Scientist: The target is an acyl carrier protein from Mycoplasmatota, or possibly one domain of it: MDNRKEIILLELKKLSKKKNISLDDNIKEIGIDSLDLAELVFEAEAKFGVELSDEQLAEIKTVKDIISIFSN

The starting design is a 75-residue minibinder: EEEEEEEEEEALEEEDEEKEERRRILREALEEARRIVEEMVRESGGEPDGDAYEAYMLILFHRLYKAAMREAARQ

Here is the predicted structure of the unmutated complex.
């Protein structure tokens, strides 16, 4: 059961100014600030049992980036 | 089985309220930390780059959030 992508997309939709987000959307451009993003990342880490490095955090720019980090 | 769905919904609602309260408290602490970081950047004579600055702030917020939750879990 692959719930990770669905969960992340749901949370991104709650934070986004756009109704429909796409994988290529830049997170800053869809209205998600750094505090909101940090909370999302922390909760996803706890839920999925992973821990991101500072370098991985710095690489998050698009919706696809964050989904890819948690999917693998 | 339908009762399991109801309990799941209640847990999600309670989690959202806790998240909102934690976010409010954390935001106040981070505003204080933000002031300190801005002063450190000014003292070093550096200029904040847009992308590098945003990445640094994300890393800082994430580290502070984890430290706060780790301390709470220790109780």
């Amino acid at each position: 059961m692959d719930n990770r992508k669905e969960i992340i997309l749901l949370e991104l939709k709650k934070l986004s100014k756009k109704k429909n987000i796409s994988l290529d959307d830049n997170i800053k451009e869809i209205g998600i600030d750094s505090l909101d993003l940090a909370e999302l990342v922390f909760e996803a880490e706890a839920k999925f049992g992973v821990e991101l490095s500072d370098e991985q955090l710095a690489e998050i720019k698009t919706v696809k980036d964050i989904i890819s980090i948690f999917s693998n | 089985e339908e009762e399991e769905e109801e309990e799941e919904e209640e847990a999600l609602e309670e989690e959202d309220e806790e998240k909102e309260e934690r976010r409010r408290i954390l935001r106040e602490a981070l505003e204080e930390a933000r002031r300190i970081v801005e002063e450190m950047v000014r003292e070093s004579g550096g200029e904040p780059d847009g992308d590098a600055y945003e990445a640094y702030m994300l890393i800082l917020f994430h580290r502070l959030y984890k430290a706060a939750m780790r301390e709470a879990a220790r109780q």

Where do they meet?

Colleague: On a mostly helical face of the target, where hydrophobic L35, F42 and L57 lie among acidic D36, E39, E43, E45 and D54. The binder's first helix offers K19, R23 and R27, and its second makes contacts from E54 to M69. All structures and binding effects here are computed, not measured.

Scientist: Would you expect E54->K/R63->K/M69->A to loosen the binder's hold?

Colleague: No, the predicted hold is about the same, so we keep the starting design. Binder K54 gives up a hydrogen bond to target S34 and sits beside the like charge of target K28. The other substitutions preserve their contacts: K63 still pairs with target D54, and A69 still touches target F42.

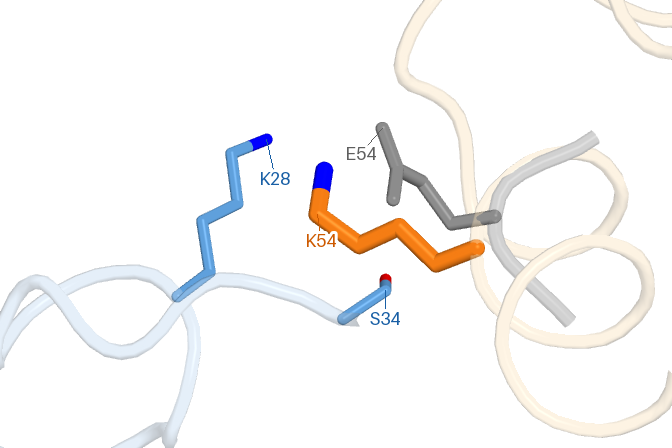
E54->K near target K28 and S34, with the old side chain gray, the new one orange and target residues blue. These views use one predicted model apiece and draw its polar contacts as dashes; a bond that most other predictions lack is treated as absent in the text.

Scientist: Would R27->E/E54->A/H62->K outcompete the running best?

Colleague: No, it is predicted to lose, and we drop it. Binder R27 originally touches target L35, E54 hydrogen-bonds to target S34, and H62 lies against target V41, E45 and L57. The mutant has no reliable placement, so its contacts can't tell us which substitution hurts.

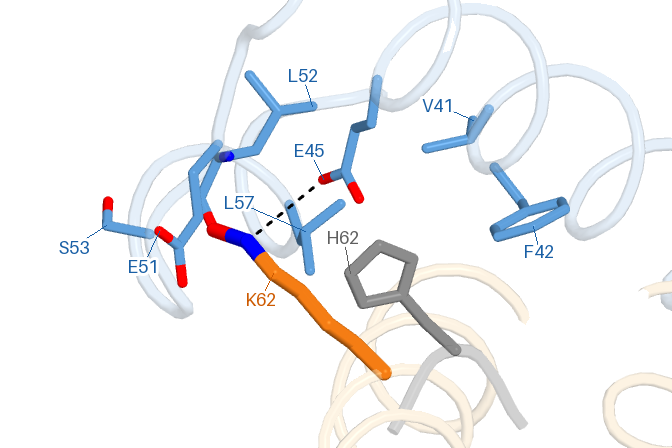
H62->K amid target V41, F42, E45 and L57.

Scientist: How does D16->G/R23->V/L26->F change affinity?

Colleague: Predicted affinity hardly moves, and the running best stays. Valine loses binder R23's salt bridges to target D36 and E39, R27 leaves target L35, and neither G16 nor F26 makes a lasting contact. The contacts don't explain why those losses cost so little.

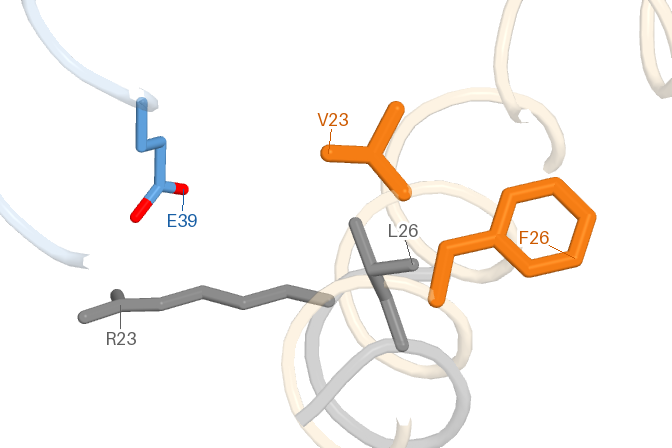
R23->V/L26->F near target E39, with the old binder overlaid on the new pose.

Scientist: Does R23->N/L58->Y/M69->V disrupt association?

Colleague: Yes, modelled association suffers, so it is discarded. Binder R23 loses its charge, and L58, which nestles against target L37, A38 and L57, becomes larger and more polar. Tyrosine may fit poorly there, but the pose is too uncertain to blame any one substitution.

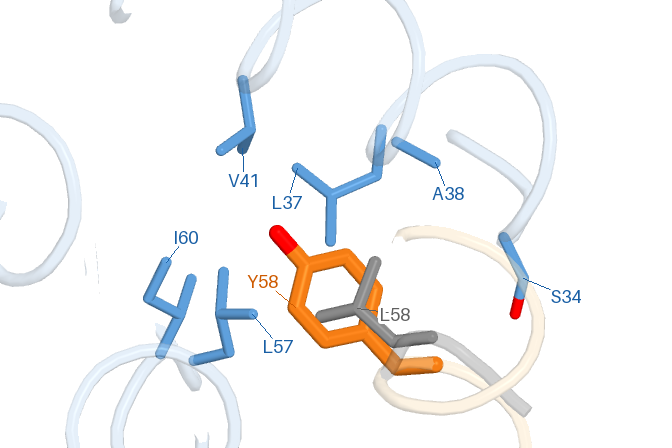
L58->Y among target L37, A38, V41 and L57.

Scientist: True or false: K19->E/R23->E/L58->K would outperform the running best.

Colleague: False, they are predicted to tie, and nothing is kept. The charge reversals remove salt bridges to target E43, D36 and E39. Binder K58, however, still lies along target L37 and L57 while hydrogen-bonding to the backbone of target L57, A58 and I60, which may compensate.

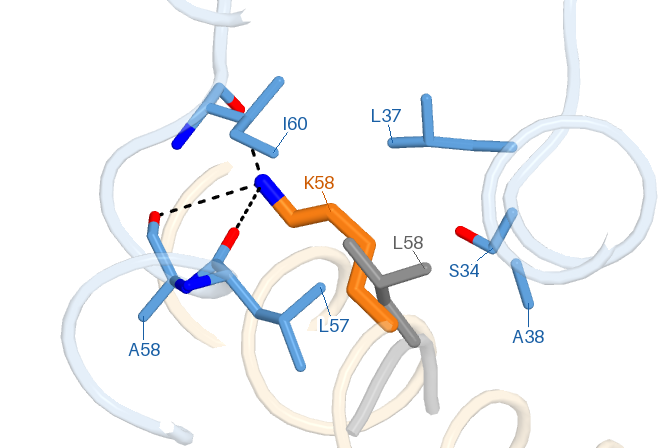
L58->K beside target L37, L57, A58 and I60.

Scientist: Should we expect E54->M/L58->F to loosen the hold?

Colleague: No, the computed hold is essentially unchanged, so we stay put. Binder F58 reaches further than leucine, to target I27, F42 and I60, but no longer touches target L57. M54 only grazes the target and loses the hydrogen bond to its S34. Gains and losses may cancel.

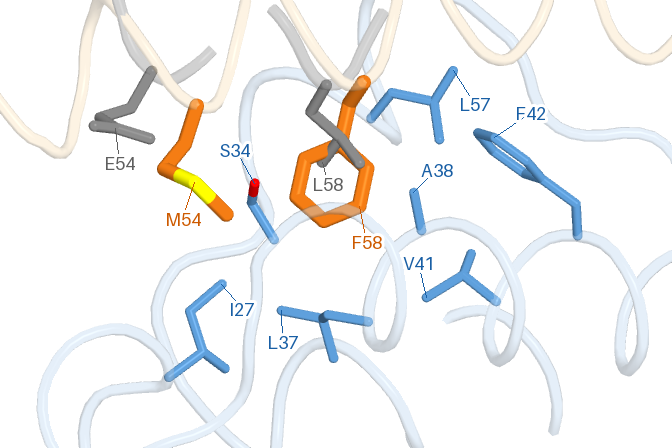
L58->F/E54->M near target I27, S34, L37, A38 and F42.

Scientist: Would E54->D outcompete the running best?

Colleague: Yes, the prediction favors it, and it becomes the running best. Binder D54 forms a salt bridge with target K28 and keeps a hydrogen bond to target S34, now through backbone. The shorter side chain seems to place its negative charge better, and as a lone substitution it earns the credit.

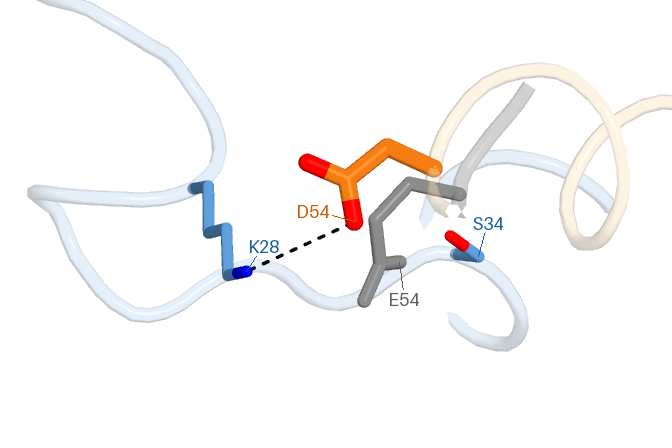
E54->D beside target K28 and S34.

Scientist: What does R35->A/G50->D/H62->K do to affinity?

Colleague: It lowers predicted affinity and is set aside. Binder R35 has no regular target partner, G50 just brushes target K28, and H62 hydrogen-bonds to target E45. No trustworthy pose emerges for the mutant, so the cause stays open.

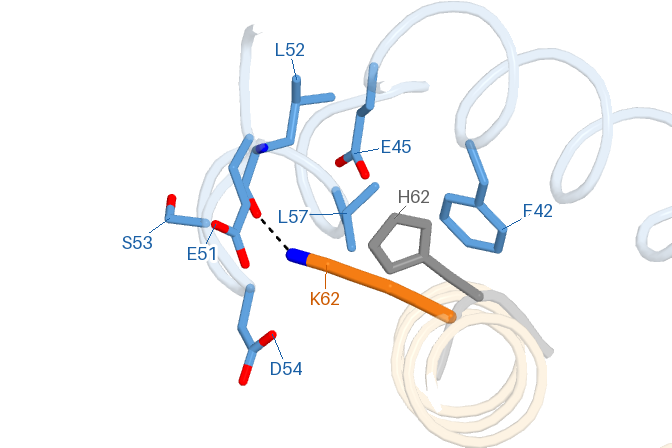
H62->K near target F42, E45, L52 and L57.

Scientist: Does F61->M/H62->K disrupt association?

Colleague: No, it promotes association in the model, and both substitutions carry forward. Binder K62 turns histidine's hydrogen bond with target E45 into a salt bridge, lies along target F42 and L57, and reaches the backbone of target L52. Position 61 moves from target S34 and L35 to A38 and F42. The pose shifts too, pairing binder R22 with target E43 and R23 with target D36.

Lysine suits this spot, with a greasy stem and a charged tip. Since it also appears in two losing mutants, its value probably depends on its company, perhaps the flexible methionine next door.

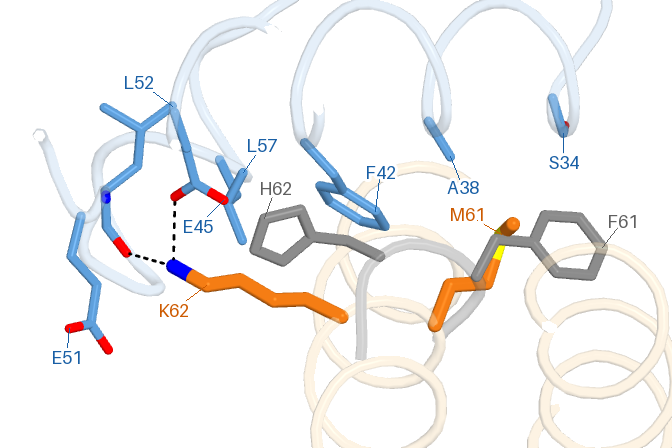
H62->K/F61->M against target A38, F42, E45, L52 and L57.

Scientist: True or false: E6->V/L30->E/Y56->Q would bind better than the running best.

Colleague: True, as predicted, so it takes over. Binder L30 merely rests on target S34 and L35, whereas E30 hydrogen-bonds to the serine and still touches the leucine. Binder M61 also gains target L35, though D51 loses a salt bridge to target K61. V6 and Q56 make no persistent contact, so E30 is a likely but unproven contributor.

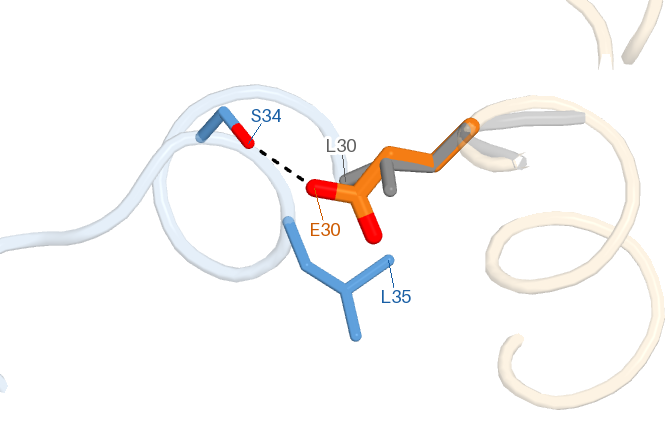
L30->E beside target S34 and L35.

Scientist: Would you expect E20->Y/R27->E/K66->T to weaken the grip?

Colleague: No, the modelled grip is about equal, and the running best stands. Binder E27 touches target L35 as arginine does, suggesting that the stem matters more than the charge. Position 20 stays off the target, and T66 loses only a glancing contact with target E45.

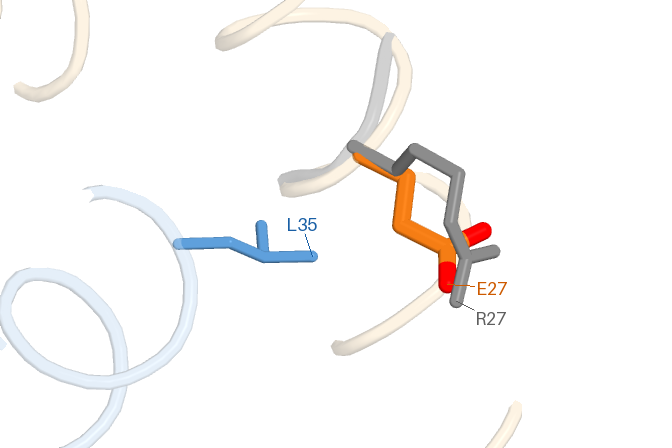
R27->E next to target L35.

Scientist: Would E31->V/E38->N/M57->L outcompete the running best?

Colleague: Yes, it is expected to win, and we adopt it. The contacts don't show why: binder V31 and N38 don't engage the target, L57 only skims target S34, and E30 loses its hydrogen bond in this model. Removing two glutamates might ease repulsion from an acidic target.

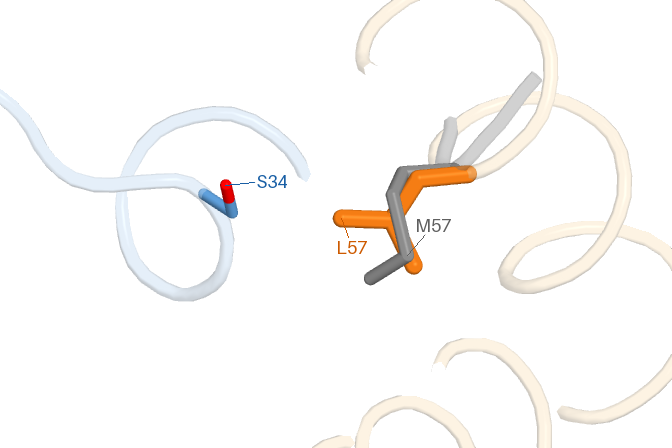
M57->L near target S34.

Scientist: How does R27->E alone change affinity?

Colleague: Predicted affinity stays about level, so arginine remains. Either binder side chain leans on target L35, supporting the idea that charge matters little here.

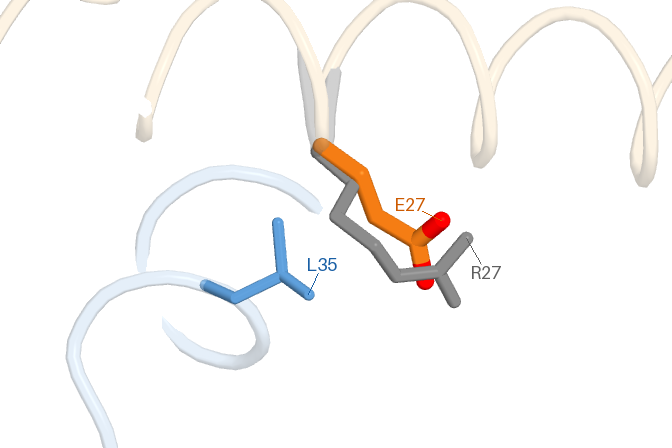
R27->E alongside target L35.

Scientist: Does R27->Y/I59->K/Y65->K disrupt association?

Colleague: Yes, computed association weakens, and we leave it behind. Binder Y27 still meets target L35, but K59 loses isoleucine's contact with target L57, and K65 scarcely reaches target F42, which tyrosine covers. Binder M61 and K62 lose packing too. A new salt bridge from binder K66 to target E51 apparently can't repay the thinner hydrophobic contact.

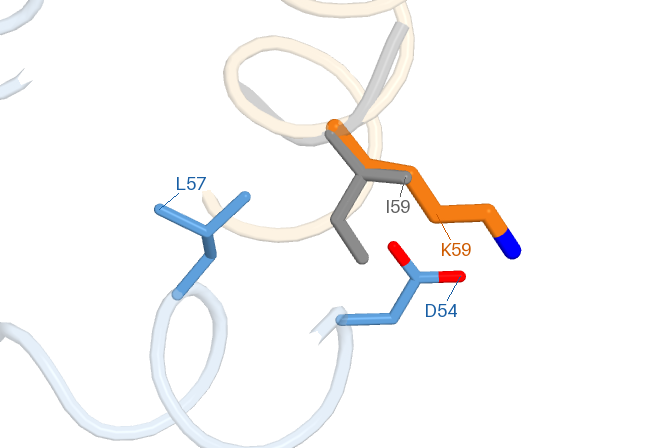
I59->K near target D54 and L57.

Scientist: True or false: E1->S/E20->Y/E28->V would outperform the running best.

Colleague: True, it comes out ahead in the prediction and is the new running best. None of these binder positions holds a target contact before or after, so the interface offers no explanation. Shedding negative charge may again help, but that is an inference.

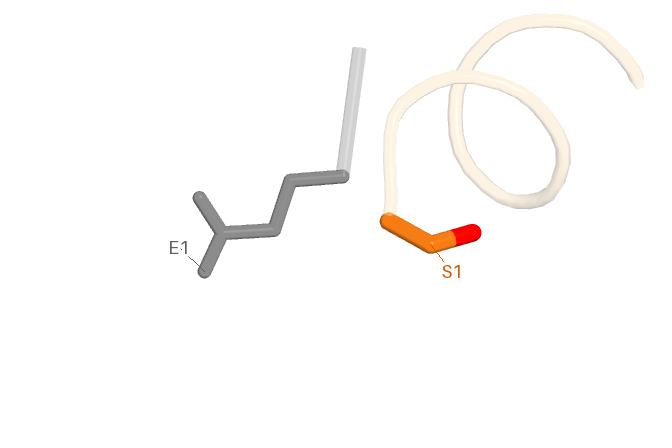
E1->S with the old binder overlaid on the new pose and no target residue near enough to draw.

Scientist: Would you expect E32->Q to loosen the hold?

Colleague: No, the predicted hold is much the same, so it isn't kept. Neither residue at binder position 32 engages the target. Evidently, removing a negative charge doesn't always help.

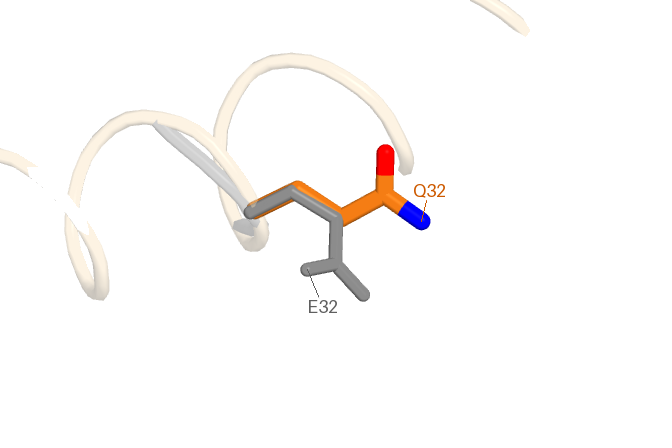
E32->Q, with no target residue close enough to show.

Scientist: Would R22->K/R23->M/L26->F outcompete the running best?

Colleague: No, it is predicted to lose by a wide margin and is dropped. Binder K22 keeps the salt bridge to target E43, and F26 keeps most of leucine's contacts, missing target A38. M23, though, loses arginine's packing on target L35 and its salt bridges to target D36 and E39. That is the likeliest cause, although the bulkier F26 may contribute.

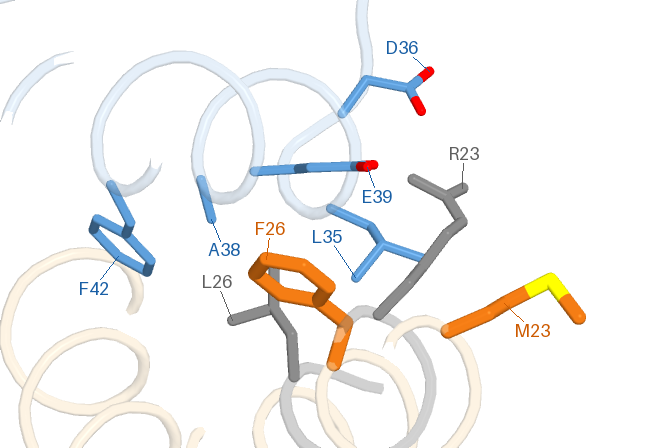
L26->F/R23->M facing target L35, D36, A38, E39 and F42.

Scientist: How does K19->N/R23->N/D51->F change affinity?

Colleague: It sharply lowers predicted affinity, so the running best holds. Binder K19 has little contact to lose, and F51 touches target K61 as aspartate does. Short, neutral N23 only brushes target E39, forfeiting the salt bridges. Both large setbacks replace R23, yet the starting design tolerates losing it in two mutants. Its importance may have grown with the shifted pose.

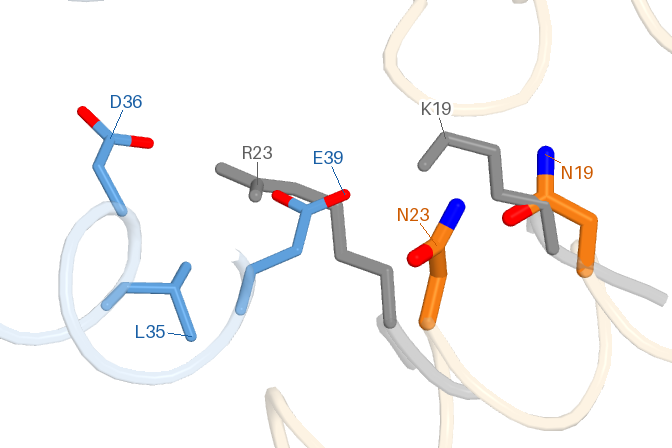
R23->N/K19->N near target L35, D36 and E39.

Scientist: Does E30->R/L58->F disrupt association?

Colleague: Yes, association is predicted to weaken, and neither substitution stays. Binder R30 matches E30's hydrogen bond to target S34, present again in the running best, and adds a salt bridge to target D33. F58 adds target L37 and V41, but binder M61 loses target A38 and F42, and R34 loses target S34. The ring, tolerated earlier beside F61, may crowd M61, though the substitutions aren't separated.

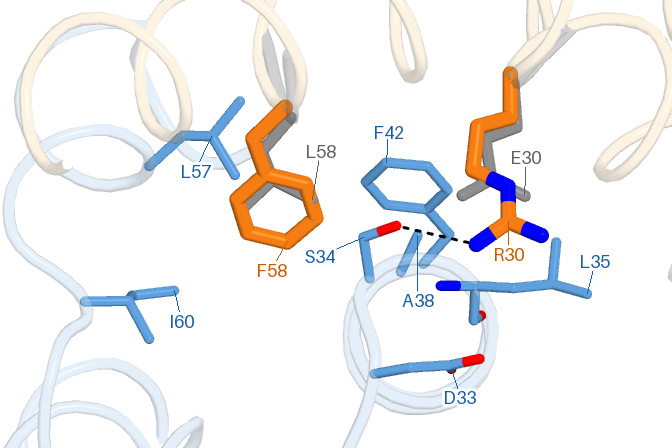
L58->F/E30->R near target D33, S34, L35, A38, F42 and L57.

Scientist: Which design is best overall?

Colleague: The one reached with E1->S/E20->Y/E28->V. It is predicted to bind far better than the start, with a confidently modelled interface: SEEEEVEEEEALEEEDEEKYERRRILRVAEVEARRIVNEMVRESGGEPDGDAYDAQLLILMKRLYKAAMREAARQ

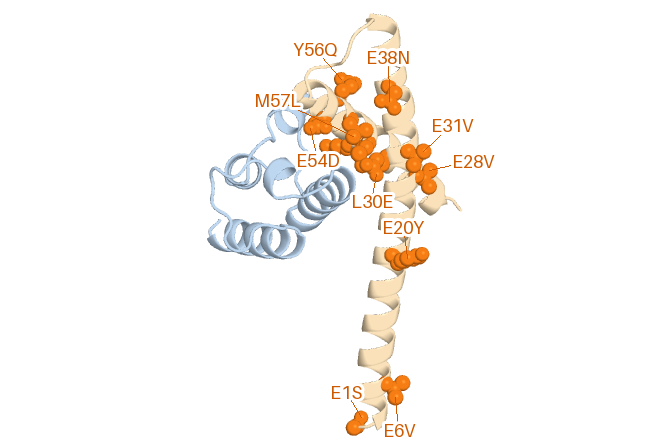
The whole final complex, with the target pale blue, the binder pale orange and side chains that differ from the start as orange spheres.

Scientist: So what does this target want from a binder?

Colleague: The predictions favor a hydrophobic center ringed by matched charges. Binder L26, L58, I59, M61 and Y65 together cover target L35, A38, F42 and L57. Long, positive binder side chains meet the acidic rim: R22 with target E43, R23 with target D36 and E39, K62 with target E45, and R63 with target D54. At the other edge, a short acid at binder position 54 pairs with target K28, the only gain traced to a single substitution, while binder E30 and R34 hydrogen-bond to target S34.

In the final pose, the predictions argue against neutral replacements for binder R23, lysines at 59 and 65, and aromatic rings at 26 or 58, though all of that evidence comes from combined substitutions. Binder position 27 tolerates either charge, and trimming glutamates away from the interface sometimes accompanies better predicted binding.